User: The target is thioredoxin from Sulfuricurvum: MKKIIFTLLVLTFSLFGADIKWEKDIVSAVDRAAKEKKPLMVLVTKNGCRWCEVLKEKTLKTPKVVSIVNHDFVAYEGVVDEGTVPPSLMTQGTPATWFIKGKSPMFEPIMGAVESEDFLKALDIVKQEYKKSATQK

The starting binder is: DTEIRIIKFLLRLMKKYLPVTFDFDDDPEARRAAREIARLDLDALSDDDERRWERYDRRIFFPGLREDAYRRLQ

In silico complex, binder last:
Amino acid sequence: MKKIIFTLLVLTFSLFGADIKWEKDIVSAVDRAAKEKKPLMVLVTKNGCRWCEVLKEKTLKTPKVVSIVNHDFVAYEGVVDEGTVPPSLMTQGTPATWFIKGKSPMFEPIMGAVESEDFLKALDIVKQEYKKSATQK
Amino acid sequence: DTEIRIIKFLLRLMKKYLPVTFDFDDDPEARRAAREIARLDLDALSDDDERRWERYDRRIFFPGLREDAYRRLQ
């Protein structure tokens, strides 16, 4: 009697596999990050970029990465071919991931399809460095 | 000291991922710099190496980062 209901619950759980919440434009992303006092993550990609696909479909689909980015960051993707990359954040290749405080990069971007373990370390460093500016001497 | 720790972390990521998982634009200087980074001995970095890579990487990999580049995010 209850077996069919249990199967449906498992399926609905699978369909809620989290995706990163990408802001629609850079202006909104900067404004939201400032309002919420969160670092802004800017991903720079281009069409036909094999390693951009690997980053987005593996590392950025990792549940722990998605959870941290959605809760502790604001996220925006600029695509070179679409003209949506802020000019100051252009790189000499893709993928690149910038971390922004206010309107300024906190440091140089991480470049390449960084695996989830190393990506999680980067997120932790950014969160720590973001807080230091509030108590900086 | 904190900045040096971050620079070394970024260089470790660059050594590991930049040669293999980055789709370079057609830029010989960026490819050359990536090969130089791949050869670094991060346990033996000199102060000159650290200062060189901090400034040099910005010039080669991030040509949009000019003195006033950060103001353009608005």
């Amino acid at each position: 009697m209850k077996k069919i209901i249990f199967t449906l619950l498992v399926l609905t759980f699978s369909l809620f596999g989290a995706d990163i919440k990408w802001e629609k434009d850079i202006v909104s992303a900067v404004d939201r990050a400032a309002k919420e006092k969160k670092p802004l993550m800017v991903l720079v990609t281009k069409n036909g970029c094999r390693w951009c696909e690997v980053l987005k479909e593996k590392t950025l689909k990792t549940p722990k990465v998605v959870s941290i980015v959605n809760h502790d960051f604001v996220a925006y993707e600029g695509v070179v071919d679409e003209g949506t990359v802020p000019p100051s954040l252009m790189t000499q290749g893709t993928p690149a991931t910038w971390f922004i405080k206010g309107k300024s990069p906190m440091f140089e971007p991480i470049m390449g399809a960084v695996e989830s373990e190393d990506f999680l370390k980067a997120l932790d460093i950014v969160k720590q460095e973001y807080k230091k500016s509030a108590t900086q001497k | 000291d904190t900045e040096i720790r971050i620079i070394k972390f970024l260089l470790r990521l660059m050594k590991k991922y930049l040669p293999v998982t980055f789709d370079f634009d057609d830029d010989p200087e960026a490819r050359r710099a990536a090969r130089e980074i791949a050869r670094l001995d991060l346990d033996a970095l000199s102060d000159d190496d650290e200062r060189r890579w901090e400034r040099y990487d910005r010039r080669i990999f991030f040509p949009g980062l000019r003195e006033d580049a950060y103001r353009r995010l608005q």

Advisor: All structures and binding effects here are computed estimates that would need testing in the lab.

User: What is the expected binding outcome of T21N in the binder?

Advisor: Probably improved binding, so this design becomes the template for further changes. Like threonine, asparagine in this loop rests against target W51 and hydrogen-bonds to the backbone of target A113. It loses touch with target G112, while binder D25 trades one backbone partner for another. These small shifts don't clearly explain the gain.

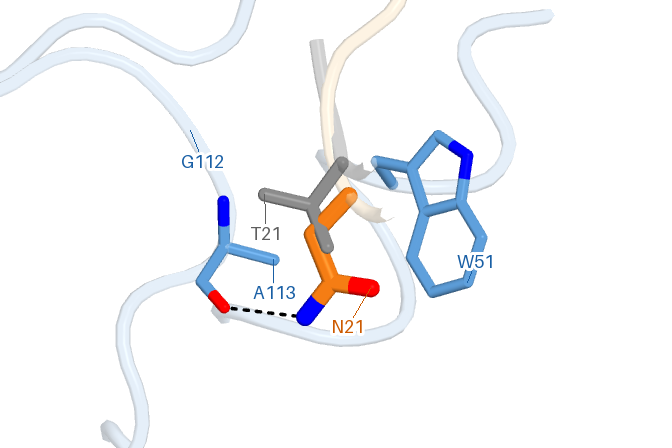
T21N beside target W51, G112 and A113, with the old side chain gray, the new one orange and target residues blue. These views use one predicted model apiece and draw its polar contacts as dashes; the text goes by what most predictions agree on, which may be fewer bonds.

User: If the template carried V20E and R32A, would predicted binding get stronger?

Advisor: Yes, it is predicted to strengthen, and this becomes the template. Loop position 20 only grazes target W51 either way, and position 32 in helix 2 has no lasting contact. The benefit may be indirect: binder L10 now reaches target I110, and binder W53 hydrogen-bonds to target E108.

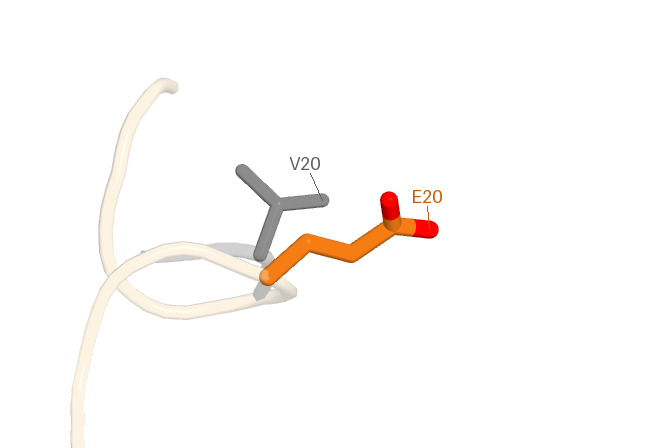
V20E, with no target residue close enough to show.

User: Up, down, or flat: predicted binding after M14Q, E54Q and I60T?

Advisor: Sharply down, in the model. In helix 1, M14 lies against target M111, which the polar glutamine hardly reaches. In helix 3, position 54 makes no stable contact either way, and I60T gives up a faint touch on target Q92. This design can't separate their effects.

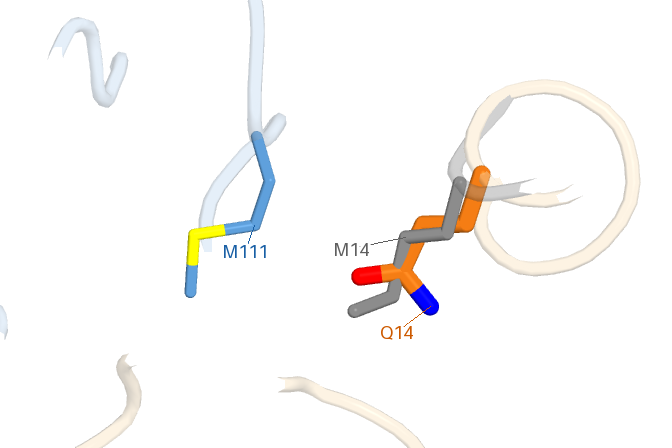
M14Q beside target M111.

User: Claim: the template binds about equally with and without I60T and A69G. True or false?

Advisor: False; the variant is predicted to bind much worse. Position 60 still brushes target Q92, and position 69 stays off the target. Direct contacts explain little, though glycine may destabilize helix 4, where it sits.

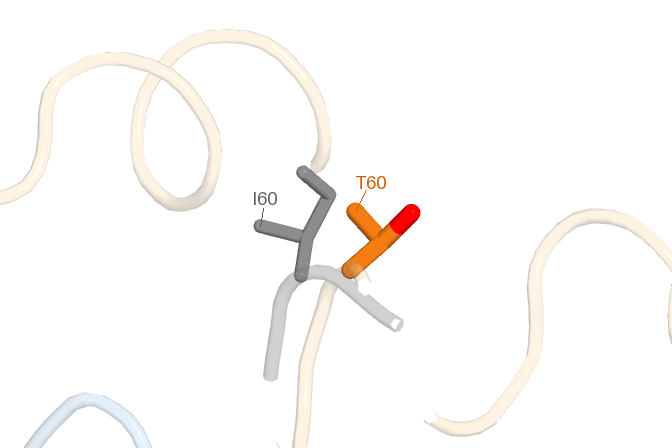
I60T, with no target residue within drawing range.

User: Do L10N and I60T make this a better binder?

Advisor: No, the prediction is a worse one. L10 in helix 1 nestles against target F107, E108 and I110. Asparagine exchanges that packing for hydrogen bonds to the backbone of target E108 and P109, while position 60 keeps its marginal contact. Either change could be responsible.

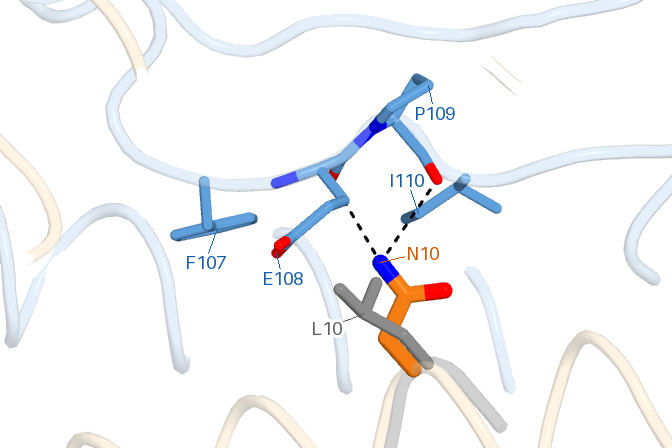
L10N beside target F107, E108, P109 and I110.

User: What is the expected outcome of M14Q with I60T?

Advisor: Probably greatly diminished binding. The binder shifts on the target, position 14 leaves target M111, and position 60 leaves target Q92. So a large predicted loss occurs even without E54Q.

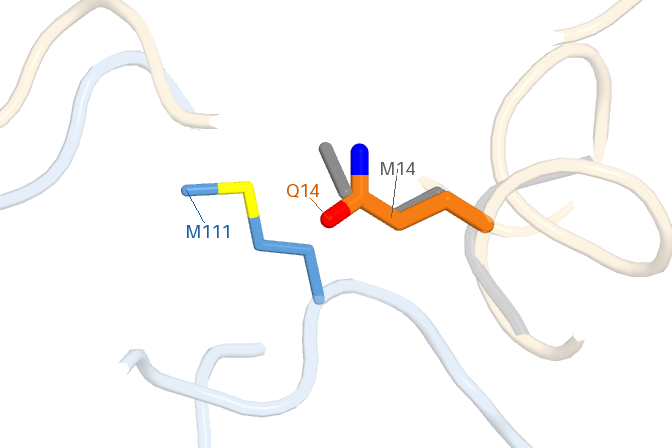
M14Q and target M111.

User: If the template carried only M14Q, would predicted binding get stronger?

Advisor: No, it is predicted to weaken greatly, so this change alone suffices. Glutamine scarcely meets target M111, and binder L10 and Y17 lose packing on target I110 and A113. A polar amide probably suits this greasy spot less well than methionine.

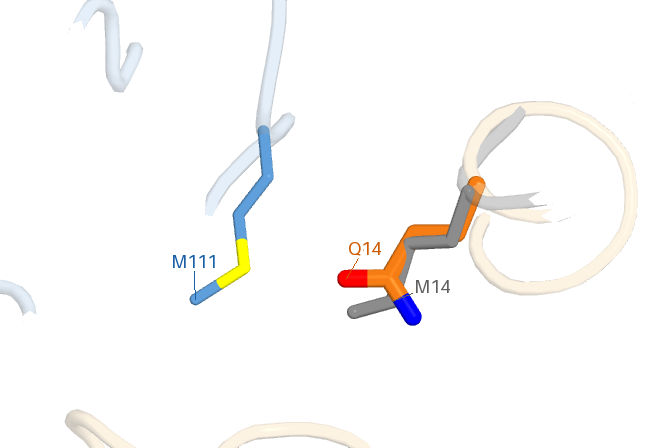
M14Q near target M111.

User: Up, down, or flat: predicted binding after E3M, I6Q and D25N?

Advisor: Far down, by the prediction. E3M removes a repulsion from target E129 near the binder's N-terminus. However, I6Q in helix 1 gives up packing on target F107 while adding a hydrogen bond to E129. In the loop, D25N reduces a salt bridge with target K46 to a hydrogen bond, and binder R5 also loses its salt bridge to E129. The new hydrogen bonds apparently don't compensate.

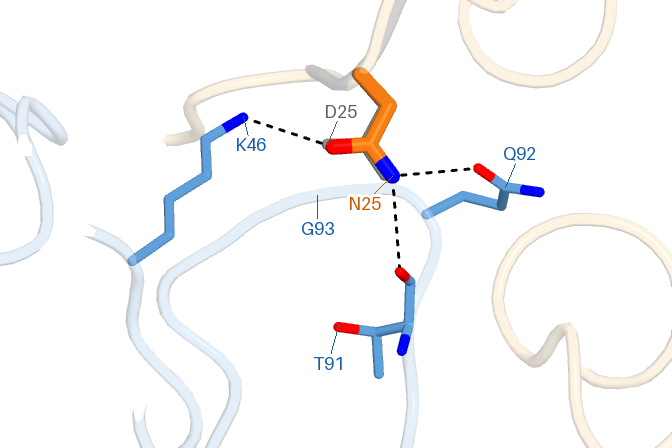
D25N with target K46, T91, Q92 and G93.

User: Claim: the D57M variant and the template bind about equally. True or false?

Advisor: True, about equally in the model, and the template stays. Neither side chain at this helix 3 position holds a target contact. Binder L10 and M14 lose packing on target I110 and M111 while other contacts form, so those losses need not be costly.

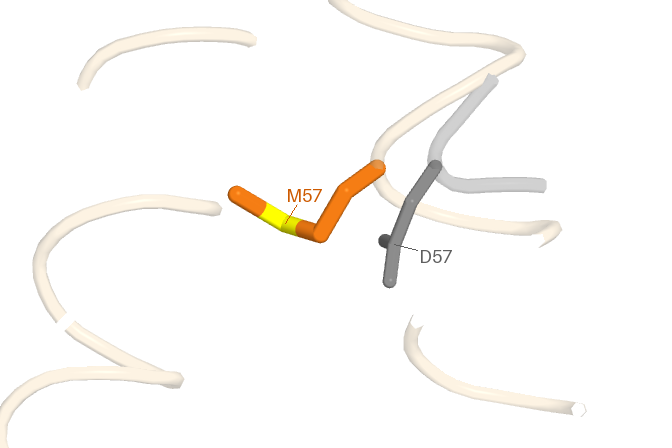
D57M, with no target residue near enough to draw.

User: Do T2D and D27F make this a better binder?

Advisor: No, a far worse one is predicted. At the N-terminus, T2 hydrogen-bonds to target E108, whereas aspartate pairs with target K132 but sits near the like-charged E129. Loop position 27 leans on target Q92 either way. Acid near acid, or an exposed phenylalanine, might be the cost.

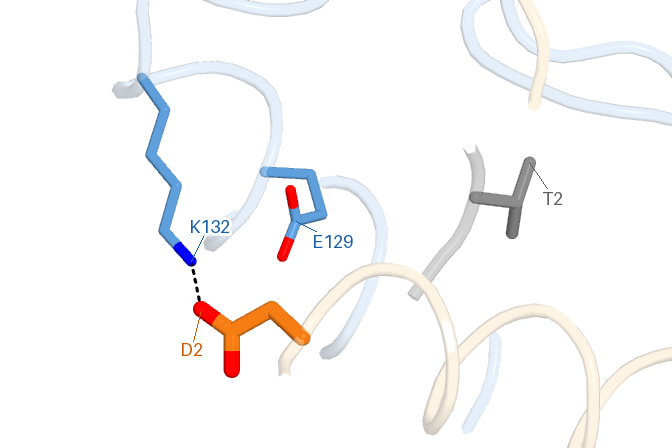
T2D with target E129 and K132, the old binder overlaid on the new pose.

User: What is the expected outcome of N21M and D23L?

Advisor: Probably much weaker binding. Loop residue D23 packs against target C49 and W51 and hydrogen-bonds to the backbone of target R50, W51 and T94. Leucine keeps none of this. M21 retains W51 but loses the backbone bond to target A113, and the binder moves. The loop appears to depend on these polar anchors.

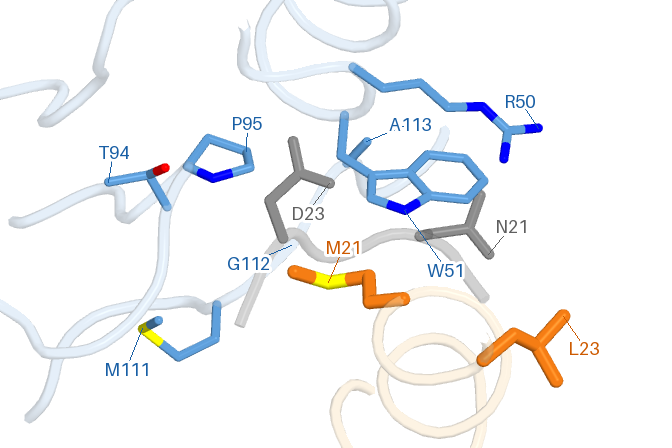
N21M and D23L with target R50, W51, T94, P95 and M111 to A113.

User: With P63I, L65A and Y70L, would predicted binding get stronger?

Advisor: No, it is expected to weaken severely. In the loop after helix 3, position 63 moves from target M90 and T91 to M111, and the small A65 loses leucine's contact with target W98. Y70L in helix 4 loses a backbone bond to target S104. The binder repositions, perhaps because this loop no longer fits.

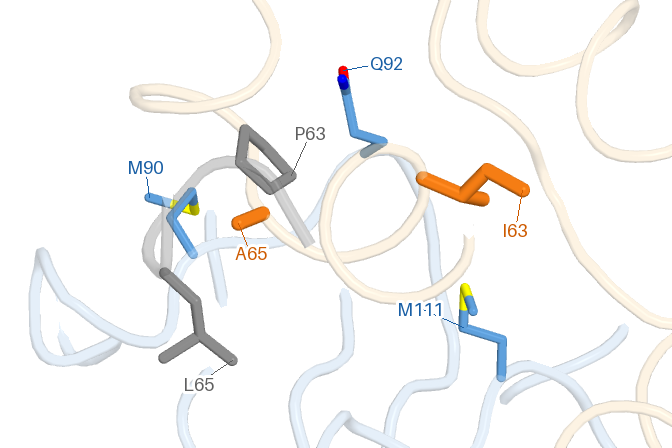
P63I and L65A with target M90, Q92 and M111, the old binder overlaid on the new pose.

User: Up, down, or flat: predicted binding after L13V, Y70L and L73F?

Advisor: Steeply down, as modelled. L13 in helix 1 presses on target I110 and D118, while the shorter valine only skims the surface. In helix 4, position 70 loses its bond to target S104, and F73 loses leucine's contacts with target L89, I100 and K103. Poorer fit in either helix could explain it.

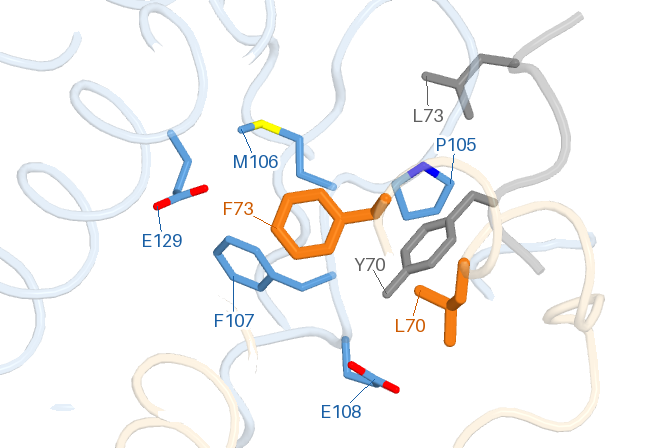
L73F and Y70L with target P105 to E108 and E129, the old binder overlaid on the new pose.

User: Claim: the template binds about equally with and without L10N alone. True or false?

Advisor: False; the variant is predicted to bind worse. Packing on target F107, E108 and I110 gives way to hydrogen bonding with the backbone of target P109, and binder T2 and W53 release E108. In this setting, the exchange seems unfavorable.

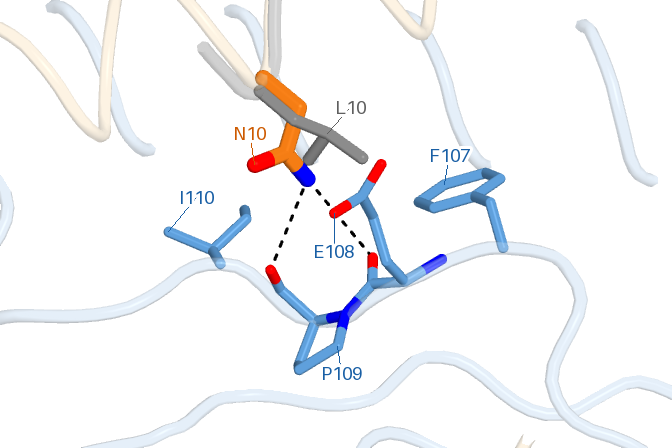
L10N near target F107 to I110.

User: Does L65K make this a better binder?

Advisor: No, it is modelled as far worse. Leucine in this loop lies against target W98, while lysine finds no steady partner. With no other change involved, this suggests that the spot needs a hydrophobic side chain.

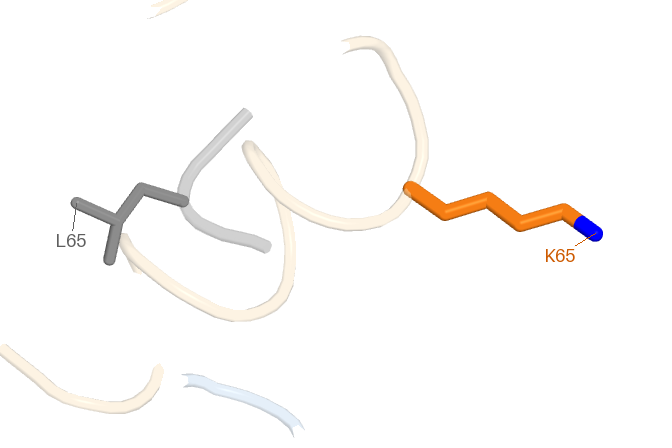
L65K, with the old binder overlaid on the new pose and no target residue in range.

User: What is the expected outcome of E20L and D23S?

Advisor: Probably diminished binding. L20 gains a backbone hydrogen bond to target W51. S23 keeps the backbone bond to target T94 but loses aspartate's hold on target C49, R50 and W51. Serine may be too short, and it lacks the charge that suits backbone NH groups.

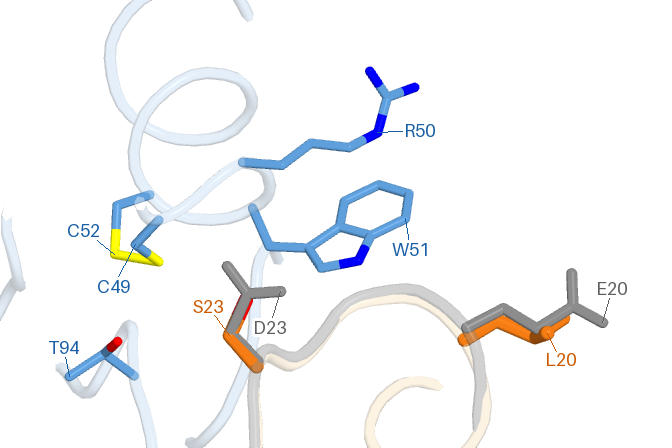
D23S and E20L with target C49 to C52 and T94.

User: With L10N, E50F and R71E, would predicted binding get stronger?

Advisor: Yes, it is predicted to strengthen, and this becomes the template. N10 replaces leucine's packing with a hydrogen bond to the backbone of target E108. Position 50 in helix 3 stays off the target, and position 71 in helix 4 stops grazing target K103 and P105. Since L10N alone is unfavorable, one or both companions presumably matter, but the contacts don't show how.

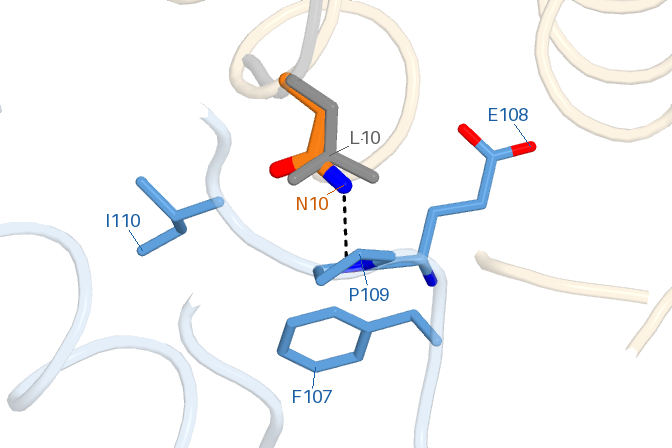
L10N alongside target F107 to I110.

User: Up, down, or flat: predicted binding after E20P and N21G?

Advisor: Down, in the model. P20 gains a backbone bond to target W51, and G21 keeps the one to target A113 but has no side chain to lay against W51. That lost packing, or altered loop flexibility, may be the cause.

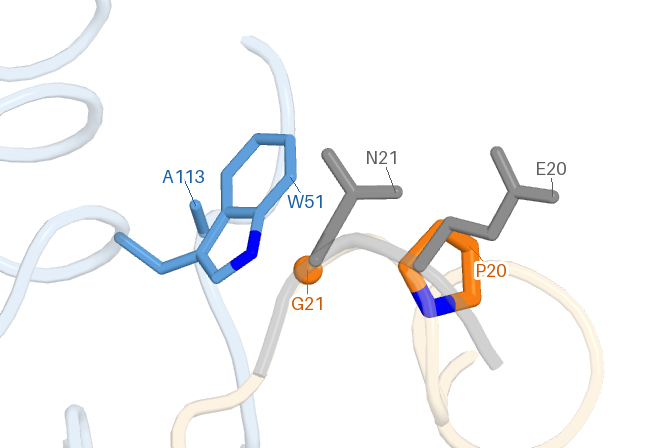
N21G and E20P with target W51 and A113.

User: Claim: the template binds about equally with and without N10Y, F22Y and D27P. True or false?

Advisor: False; the variant is predicted to bind worse. Y10 trades a hydrogen bond for packing on target F107 to I110. In the loop, Y22 keeps phenylalanine's contacts and adds hydrogen bonds to the backbone of target Q92 and G93, while position 27 still just skims Q92. The added contacts don't explain the decline, though burying a hydroxyl can be costly.

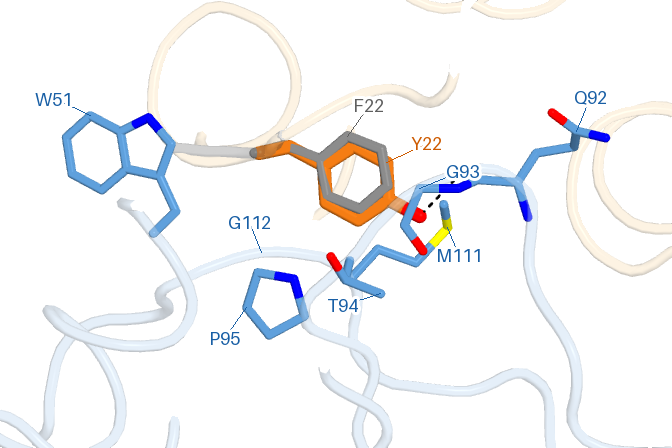
F22Y with target W51, Q92 to P95, M111 and G112.

User: Which design is best overall, and what does this target want?

Advisor: The best carries L10N, V20E, T21N, R32A, E50F and R71E, and is predicted to bind far better than the start: DTEIRIIKFNLRLMKKYLPENFDFDDDPEARAAAREIARLDLDALSDDDFRRWERYDRRIFFPGLREDAYERLQ

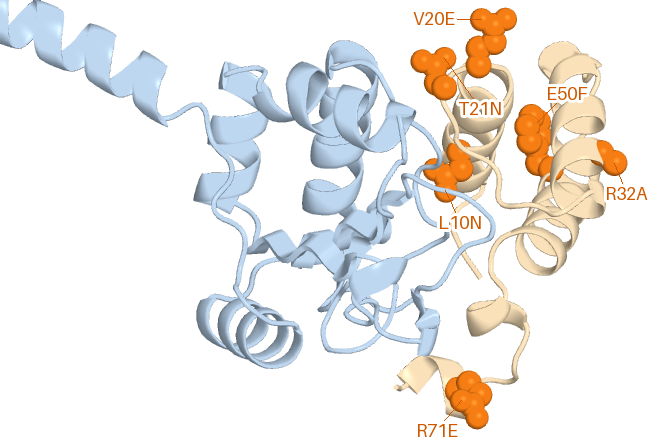
The final complex, with the target pale blue, the binder pale orange and changed side chains as orange spheres.

The predictions favor a largely hydrophobic face on helix 1, with binder I6, F9 and L13 covering target F107, I110 and I125. Along that helix, binder R5 and K16 pair with target E129 and D118, and binder Y17 hydrogen-bonds to D118. Position 14 prefers methionine to glutamine, even though its packing on target M111 is absent from the best design. Position 10 accepts asparagine only in some company.

In the following loop, they favor asparagine at 21 against target W51, phenylalanine at 22 between target P95 and M111, aspartate at 23 on the backbone of target R50 and W51, and aspartate at 25 facing target K46. Farther along, nonpolar binder F61, F62, P63 and L65 cover target M90, W98 and M111.

The clearest things to avoid are glutamine at 14 and lysine at 65, each strongly unfavorable alone in the predictions. Replacing D23, I6 or L13 also looks risky, though that evidence comes only from combined changes.